Nanobody design against a Linum NTF2 domain-containing protein

The target was an NTF2 domain-containing protein from Linum, or possibly one domain of it. Its binding site combined helical surfaces with strands and neighboring loops.

Target sequence: MEEQVETLGKSFVDHYYHLFDADRSSLSSLYQPTSMLTFEGQKFVGAADITAKLRGLPFDQCKHAVSTIDSQAAAATGGIVVFVSGSLHLLGEEHPLRFSQVMFHLLPTIHGTFFVQNDIFRLNYG

Starting nanobody, the first baseline: QVQLQQSGGGLVQAGGSLRLSCAASGRTINYGYIGWFRQAPGKEREFVGGINLRNGKTTYADSVRGRFTISRDDAKATVYLQMNSLKPEDTAVYYCATPNMFVSDVGEESFGIWGQGTQVTVSS

Numbering ran sequentially along each chain, without an antibody scheme. The binder's CDR3 paired its backbone with target Phe114 and reached the helices around target Phe12 and Ser29, while CDR1 and CDR2 met the target's Ile110 to Gly112 turn. All structures were modeled, and every binding outcome was a prediction from a computed interface score, not a measurement.

Step 1. Asn52Tyr in CDR2 was paired with Ser104Tyr in CDR3. Asn52 had hydrogen-bonded to the backbone of target Ile110, and Ser104 to those of target Ser29 and Tyr31. Predicted affinity was far lower. No reliable pose emerged, but the rings may have been too bulky for these positions.

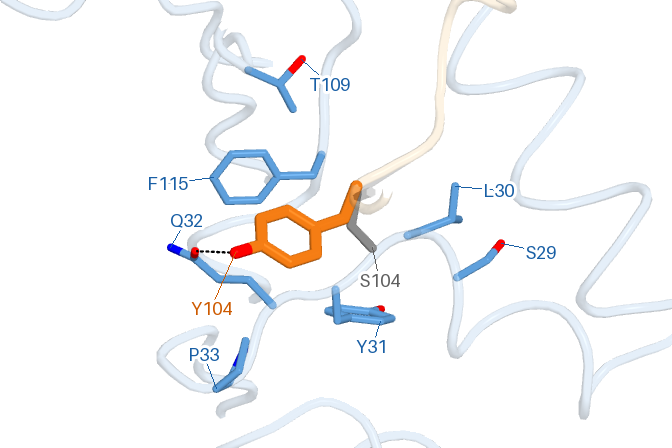
Ser104Tyr near target Ser29, Tyr31 and Phe115, with the old side chain gray, the new one orange and target residues blue. Here and below, any dashes link polar atoms that lie close in one sampled model; the text follows the consensus of the predictions, so the two can differ.

Step 2. Tyr33Asn changed a CDR1 residue resting on target His111, and Val103Tyr a CDR3 residue resting on target Thr113. The variant was far inferior by the score. Its placement was uncertain, leaving lost packing at 33 and crowding at 103 as possible causes.

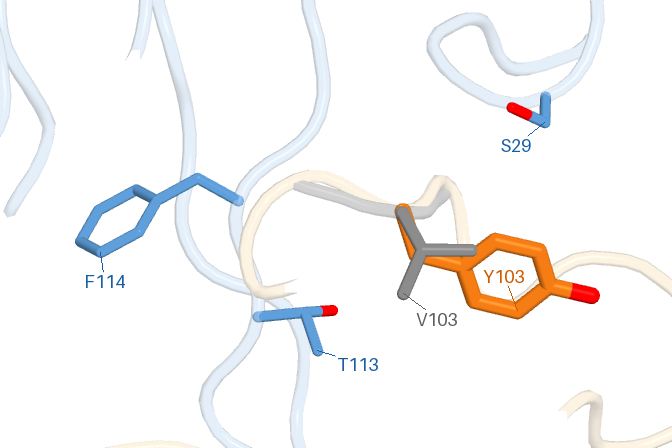
Val103Tyr beside target Ser29, Thr113 and Phe114.

Step 3. Ile29Glu came with Ser104Ala. Ile29, in CDR1, had made no lasting contact, whereas Ser104 had nestled against target Leu30, Tyr31 and Phe115. Predicted affinity was higher, and both mutations entered the baseline. Glu29 touched target Thr7, and Ala104 kept the packing and main-chain hydrogen bonds, suggesting that the hydroxyl was dispensable. Binder Arg54 gained contact with target Gly112 and Phe114, while CDR1 lost hydrogen bonds to target Gln4 and contact with Leu8. Neither mutation could be credited alone.

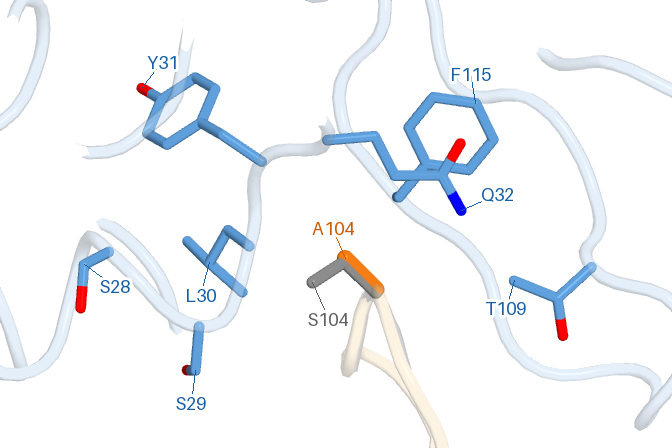
Ser104Ala among target Ser29, Leu30, Tyr31, Gln32 and Phe115.

Step 4. Asn52Arg replaced the hydrogen-bond partner of target Ile110, and Phe102Arg the CDR3 ring lying against target Ser11, Phe12, His15 and Phe114. By the score, the pair was far inferior. No dependable structure resulted, though burying a charge in that aromatic patch was probably costly.

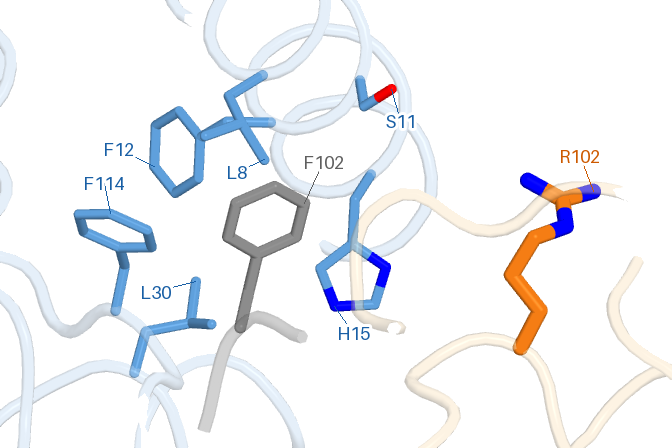
Phe102Arg overlaid on the earlier pose, near target Phe12, His15 and Phe114.

Step 5. Gly32Ala in CDR1 accompanied Asn100His in CDR3. Gly32 had only grazed target His111 and Gly112, and Asn100 target Thr113. The variant was superior by the score and became the baseline. Ala32 settled against target Gly112 and His100 against target His15. Modestly larger side chains may have filled spare room, although their contributions were not separated.

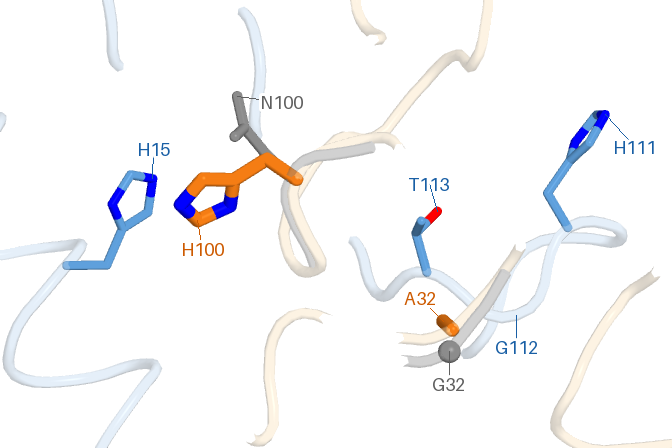
Gly32Ala and Asn100His with target His15, His111, Gly112 and Thr113.

Step 6. Arg54Ser shortened the CDR2 side chain lying on target Gly112 and Phe114, while Phe102Gln replaced the ring in the target's aromatic patch. Predicted affinity came out far lower. The pose was unresolved; both polar replacements plausibly covered target Phe114 poorly.

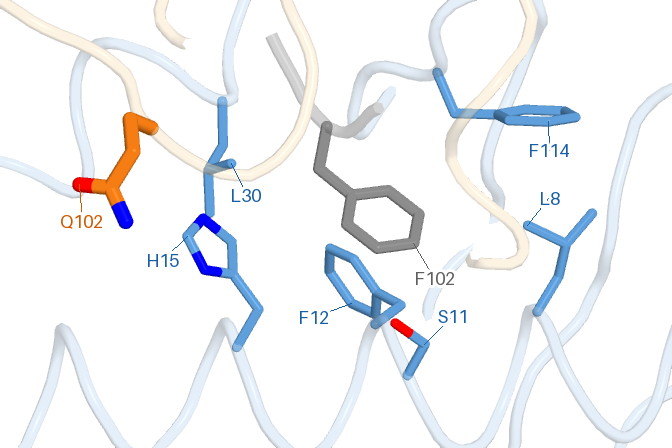
Phe102Gln overlaid on the earlier pose, near target Ser11, Phe12, His15 and Phe114.

Step 7. Arg54Leu and His100Thr altered the residues touching target Gly112 and Phe114, and target His15, respectively. The result was far inferior by the score and could not be placed reliably. Shorter, branched side chains may have fallen short of those surfaces.

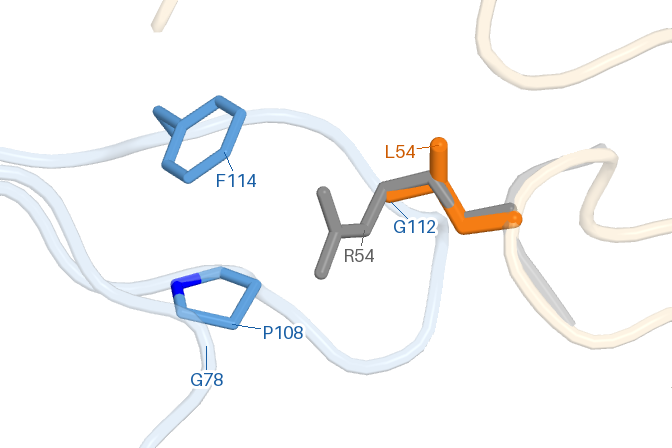
Arg54Leu overlaid on the earlier pose, near target Pro108, Gly112 and Phe114.

Step 8. Tyr33Trp enlarged the ring on target His111, and Val103Asp put a charge where valine had met target Thr113. Predicted affinity was much lower. Trp33 still touched His111, while Asp103 kept its backbone bonds but lost its packing. Binder Asp105 gained contacts as binder Asn52, Arg54 and Ala104 lost some. Shielding a carboxylate from water was a likely penalty.

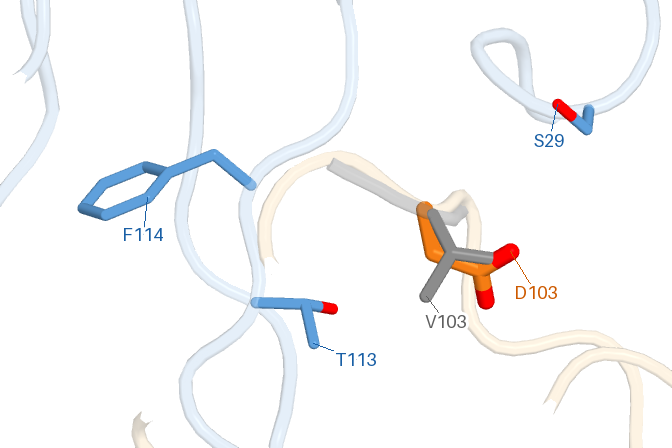
Val103Asp beside target Ser29, Thr113 and Phe114.

Step 9. Glu29Leu was combined with Tyr33Ile. In this baseline, Glu29 had touched target Glu3, and Tyr33 target His111. The combination proved far inferior by the score. Leu29 merely brushed target Gln4, and Ile33 still met His111, so the contacts did not explain so large a drop.

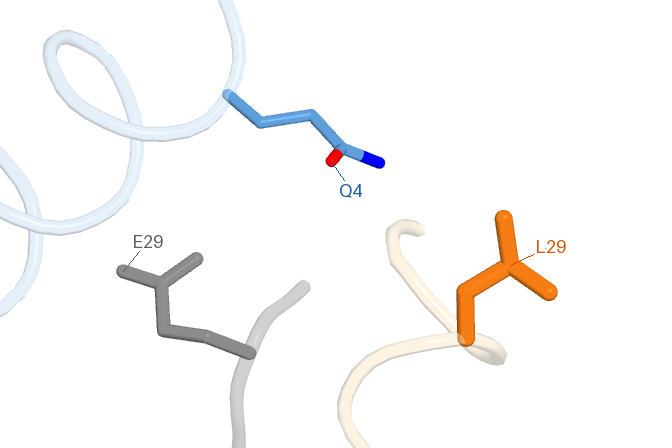
Glu29Leu near target Gln4, with the old binder overlaid on the new pose.

Step 10. Arg54Val and Val103Gln changed side chains that together covered target Gly112, Thr113 and Phe114. Predicted affinity was far lower than the baseline's. Val54 scarcely reached Gly112, and Gln103 retained its backbone bonds without packing against Thr113. Backbone pairing apparently needed support from side chains.

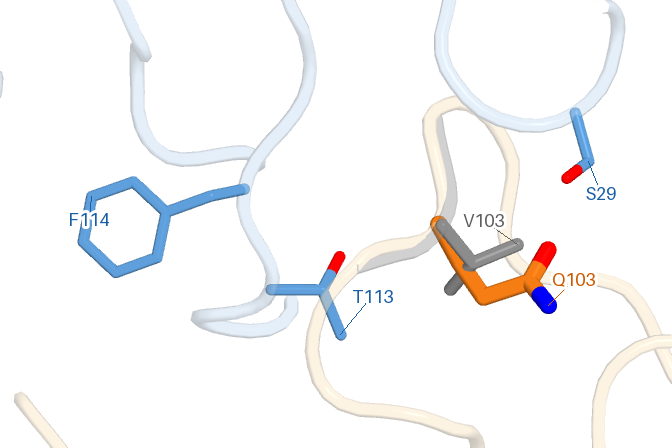
Val103Gln beside target Ser29, Thr113 and Phe114.

Step 11. Glu29Gly removed the side chain touching target Glu3, and Arg54Asp reversed the charge over target Gly112 and Phe114. The variant was inferior by the score. Neither new residue held a stable contact. The drop was milder than in the preceding Arg54 variants, which argued against charge alone as the explanation, though the accompanying mutations differed.

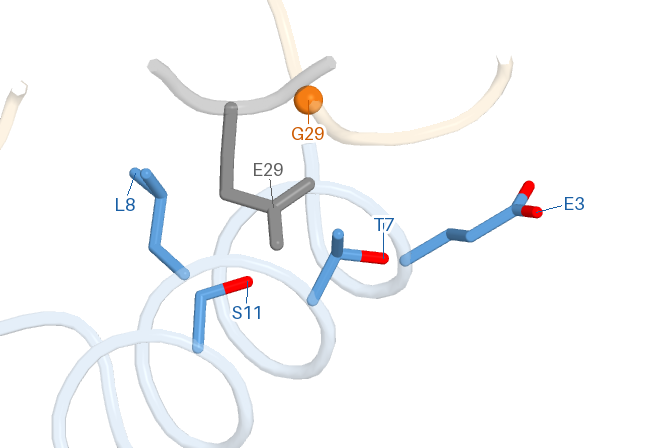
Glu29Gly near target Glu3, Thr7, Leu8 and Ser11.

Step 12. Ala104His and Val106Asn both lay in CDR3, where Ala104 had contacted target Leu30, Tyr31 and Phe115, and Val106 target His111. Predicted affinity was far lower. His104 found other packing but lost the Leu30 contact and the hydrogen bond to target Gln32. Asn106 and binder Asn52 both lost touch with His111. Extra bulk at 104 may have shifted the loop.

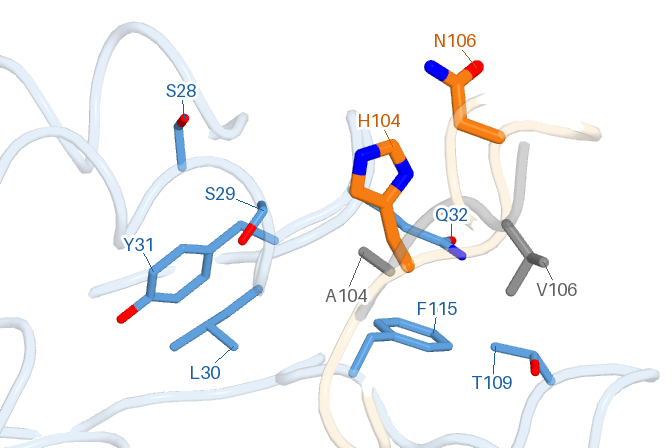
Ala104His and Val106Asn with target Ser29, Leu30, Gln32 and Phe115.

Step 13. Asn52Ile replaced the amide bonded to target Ile110, and Arg54Phe the chain across target Gly112 and Phe114. By the score, this design was far inferior. Ile52 touched target His111 without the hydrogen bond, and Phe54 found no lasting partner. Added hydrophobicity seemingly could not replace those specific interactions.

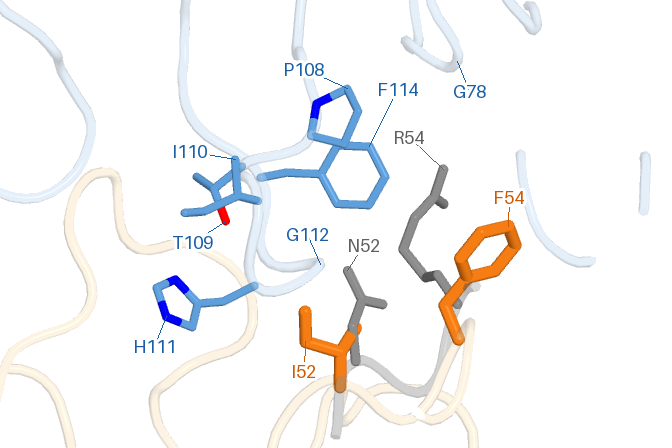
Asn52Ile and Arg54Phe near target Ile110, His111, Gly112 and Phe114.

Step 14. Tyr33Gly and Phe102Gly removed the rings facing target His111 and the target's aromatic patch, respectively. Much lower predicted affinity followed, without a trustworthy pose. Glycine presumably left both surfaces uncovered and loosened the loops.

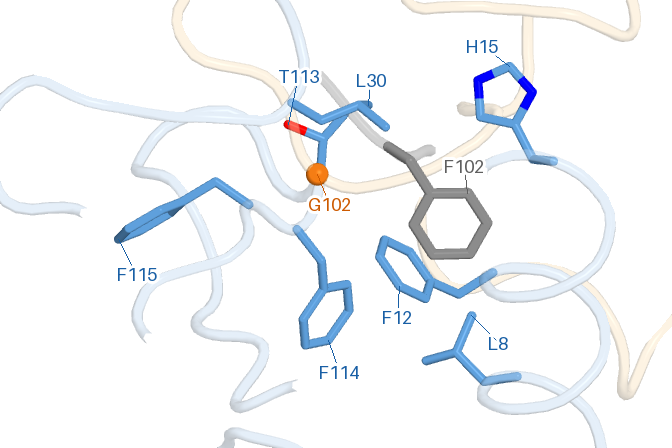
Phe102Gly among target Leu8, Phe12, His15 and Phe114.

Step 15. Tyr33Ile, at the target His111 contact, was joined by Met101Pro in CDR3. Met101 had leaned on target Leu8 and Phe114. The variant was far inferior by the score. Ile33 kept its contact, and Pro101 kept a backbone bond to Phe114 but lost methionine's packing. That loss may have outweighed a new hydrogen bond from binder Arg27 to target Ser11, although Ile33 was also suspect after step 9.

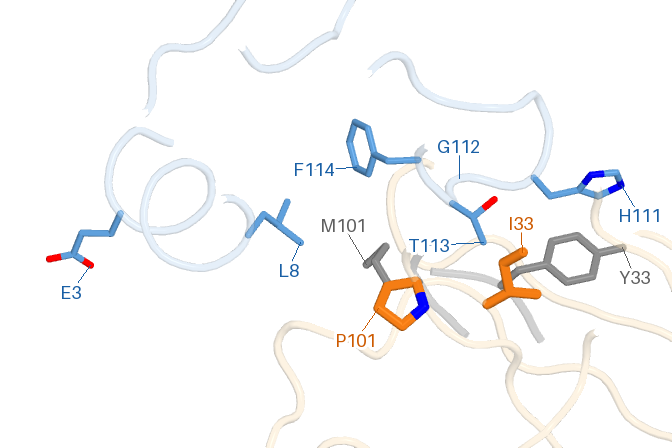
Met101Pro and Tyr33Ile with target Leu8, His111 and Phe114.

Step 16. Glu29Thr changed the neighbor of target Glu3, and Arg54Tyr that of target Gly112 and Phe114. Predicted affinity was again far lower. Thr29 only skimmed target Thr7, and Tyr54 reached Gly112 but not Phe114. A rigid ring perhaps could not follow the surface as arginine had.

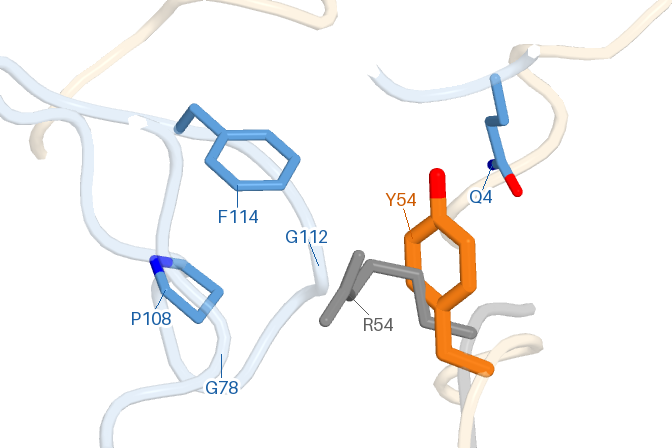
Arg54Tyr near target Pro108, Gly112 and Phe114.

Step 17. Tyr33Gln and Phe102Val exchanged the rings on target His111 and in the target's aromatic patch for smaller groups. This pair was far inferior by the score. Its binding geometry remained uncertain, but valine, though hydrophobic, was probably too short to span the patch.

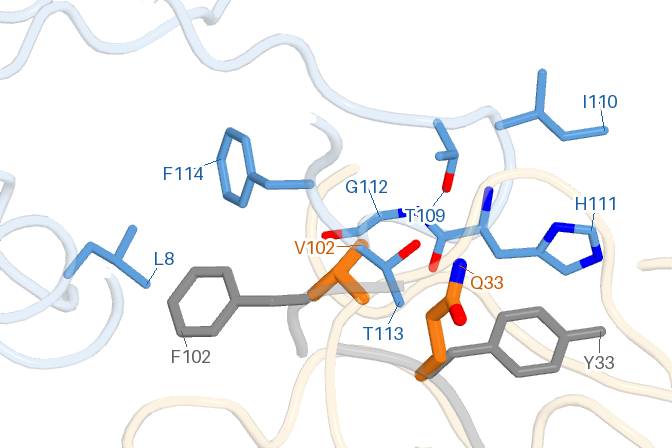
Phe102Val and Tyr33Gln overlaid on the earlier pose, near target Leu8, His111 and Phe114.

Step 18. Arg54His altered the contact with target Gly112 and Phe114, and Ala104Arg the contact with target Leu30, Tyr31 and Phe115. Predicted affinity was far lower. New hydrogen bonds reached the target backbone, from His54 to Gly112 and from Arg104 to Ser28 and Tyr31. Both phenylalanine contacts disappeared, however, suggesting that the added polar bonds did not repay the lost packing.

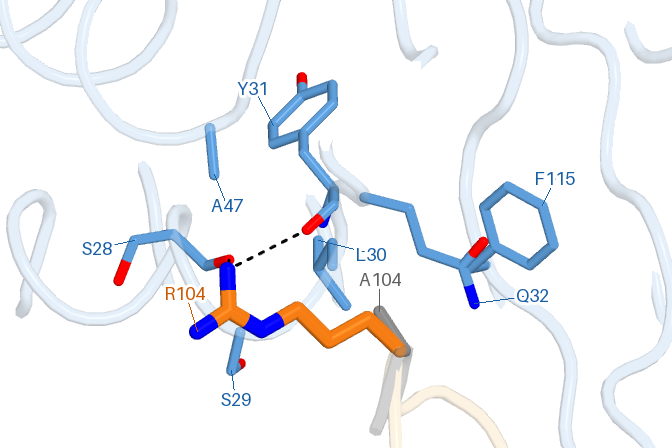
Ala104Arg among target Ser28, Ser29, Tyr31 and Phe115.

The best design was the baseline from step 5, carrying Ile29Glu, Gly32Ala, Asn100His and Ser104Ala. Its predicted affinity was far higher than the starting nanobody's, and its interface was modeled with moderate confidence.

Final sequence: QVQLQQSGGGLVQAGGSLRLSCAASGRTENYAYIGWFRQAPGKEREFVGGINLRNGKTTYADSVRGRFTISRDDAKATVYLQMNSLKPEDTAVYYCATPHMFVADVGEESFGIWGQGTQVTVSS

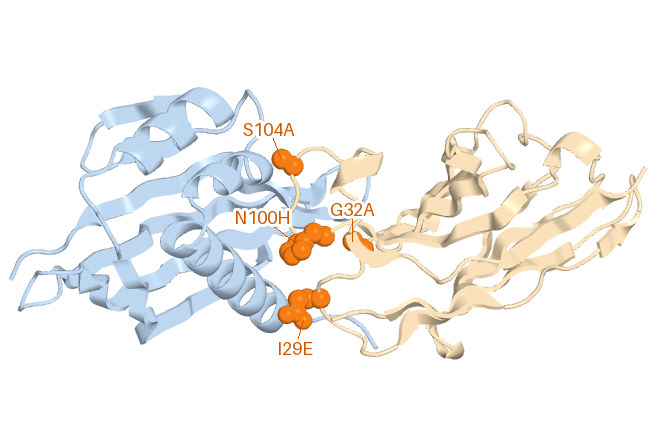
The final complex, with the target pale blue, the binder pale orange and side chains differing from the start as orange spheres.

Because mutations always came in pairs, the preferences at single positions remained inferences. The predictions favored a CDR3 that bonded its backbone to target Phe114 and Ser29 and surrounded those bonds with well-fitted nonpolar side chains. On the binder, this meant flexible Met101, aromatic Phe102, compact Val103 and small Ala104, with His100 reaching target His15.

Around the target's turn, the predictions favored binder Ala32 on target Gly112, and binder Tyr33 and Val106 on target His111. They also favored the short amide of binder Asn52 for bonding to target Ile110, and the long chain of binder Arg54 for reaching target Phe114. Binder Glu29 was retained, although its shifting contacts gave no clear reason. The changes to avoid, by these predictions, were bulk at binder position 104, polar or large groups at 103, loss of the ring at 102, and replacement of Tyr33, Asn52 or Arg54, even when a variant gained hydrogen bonds.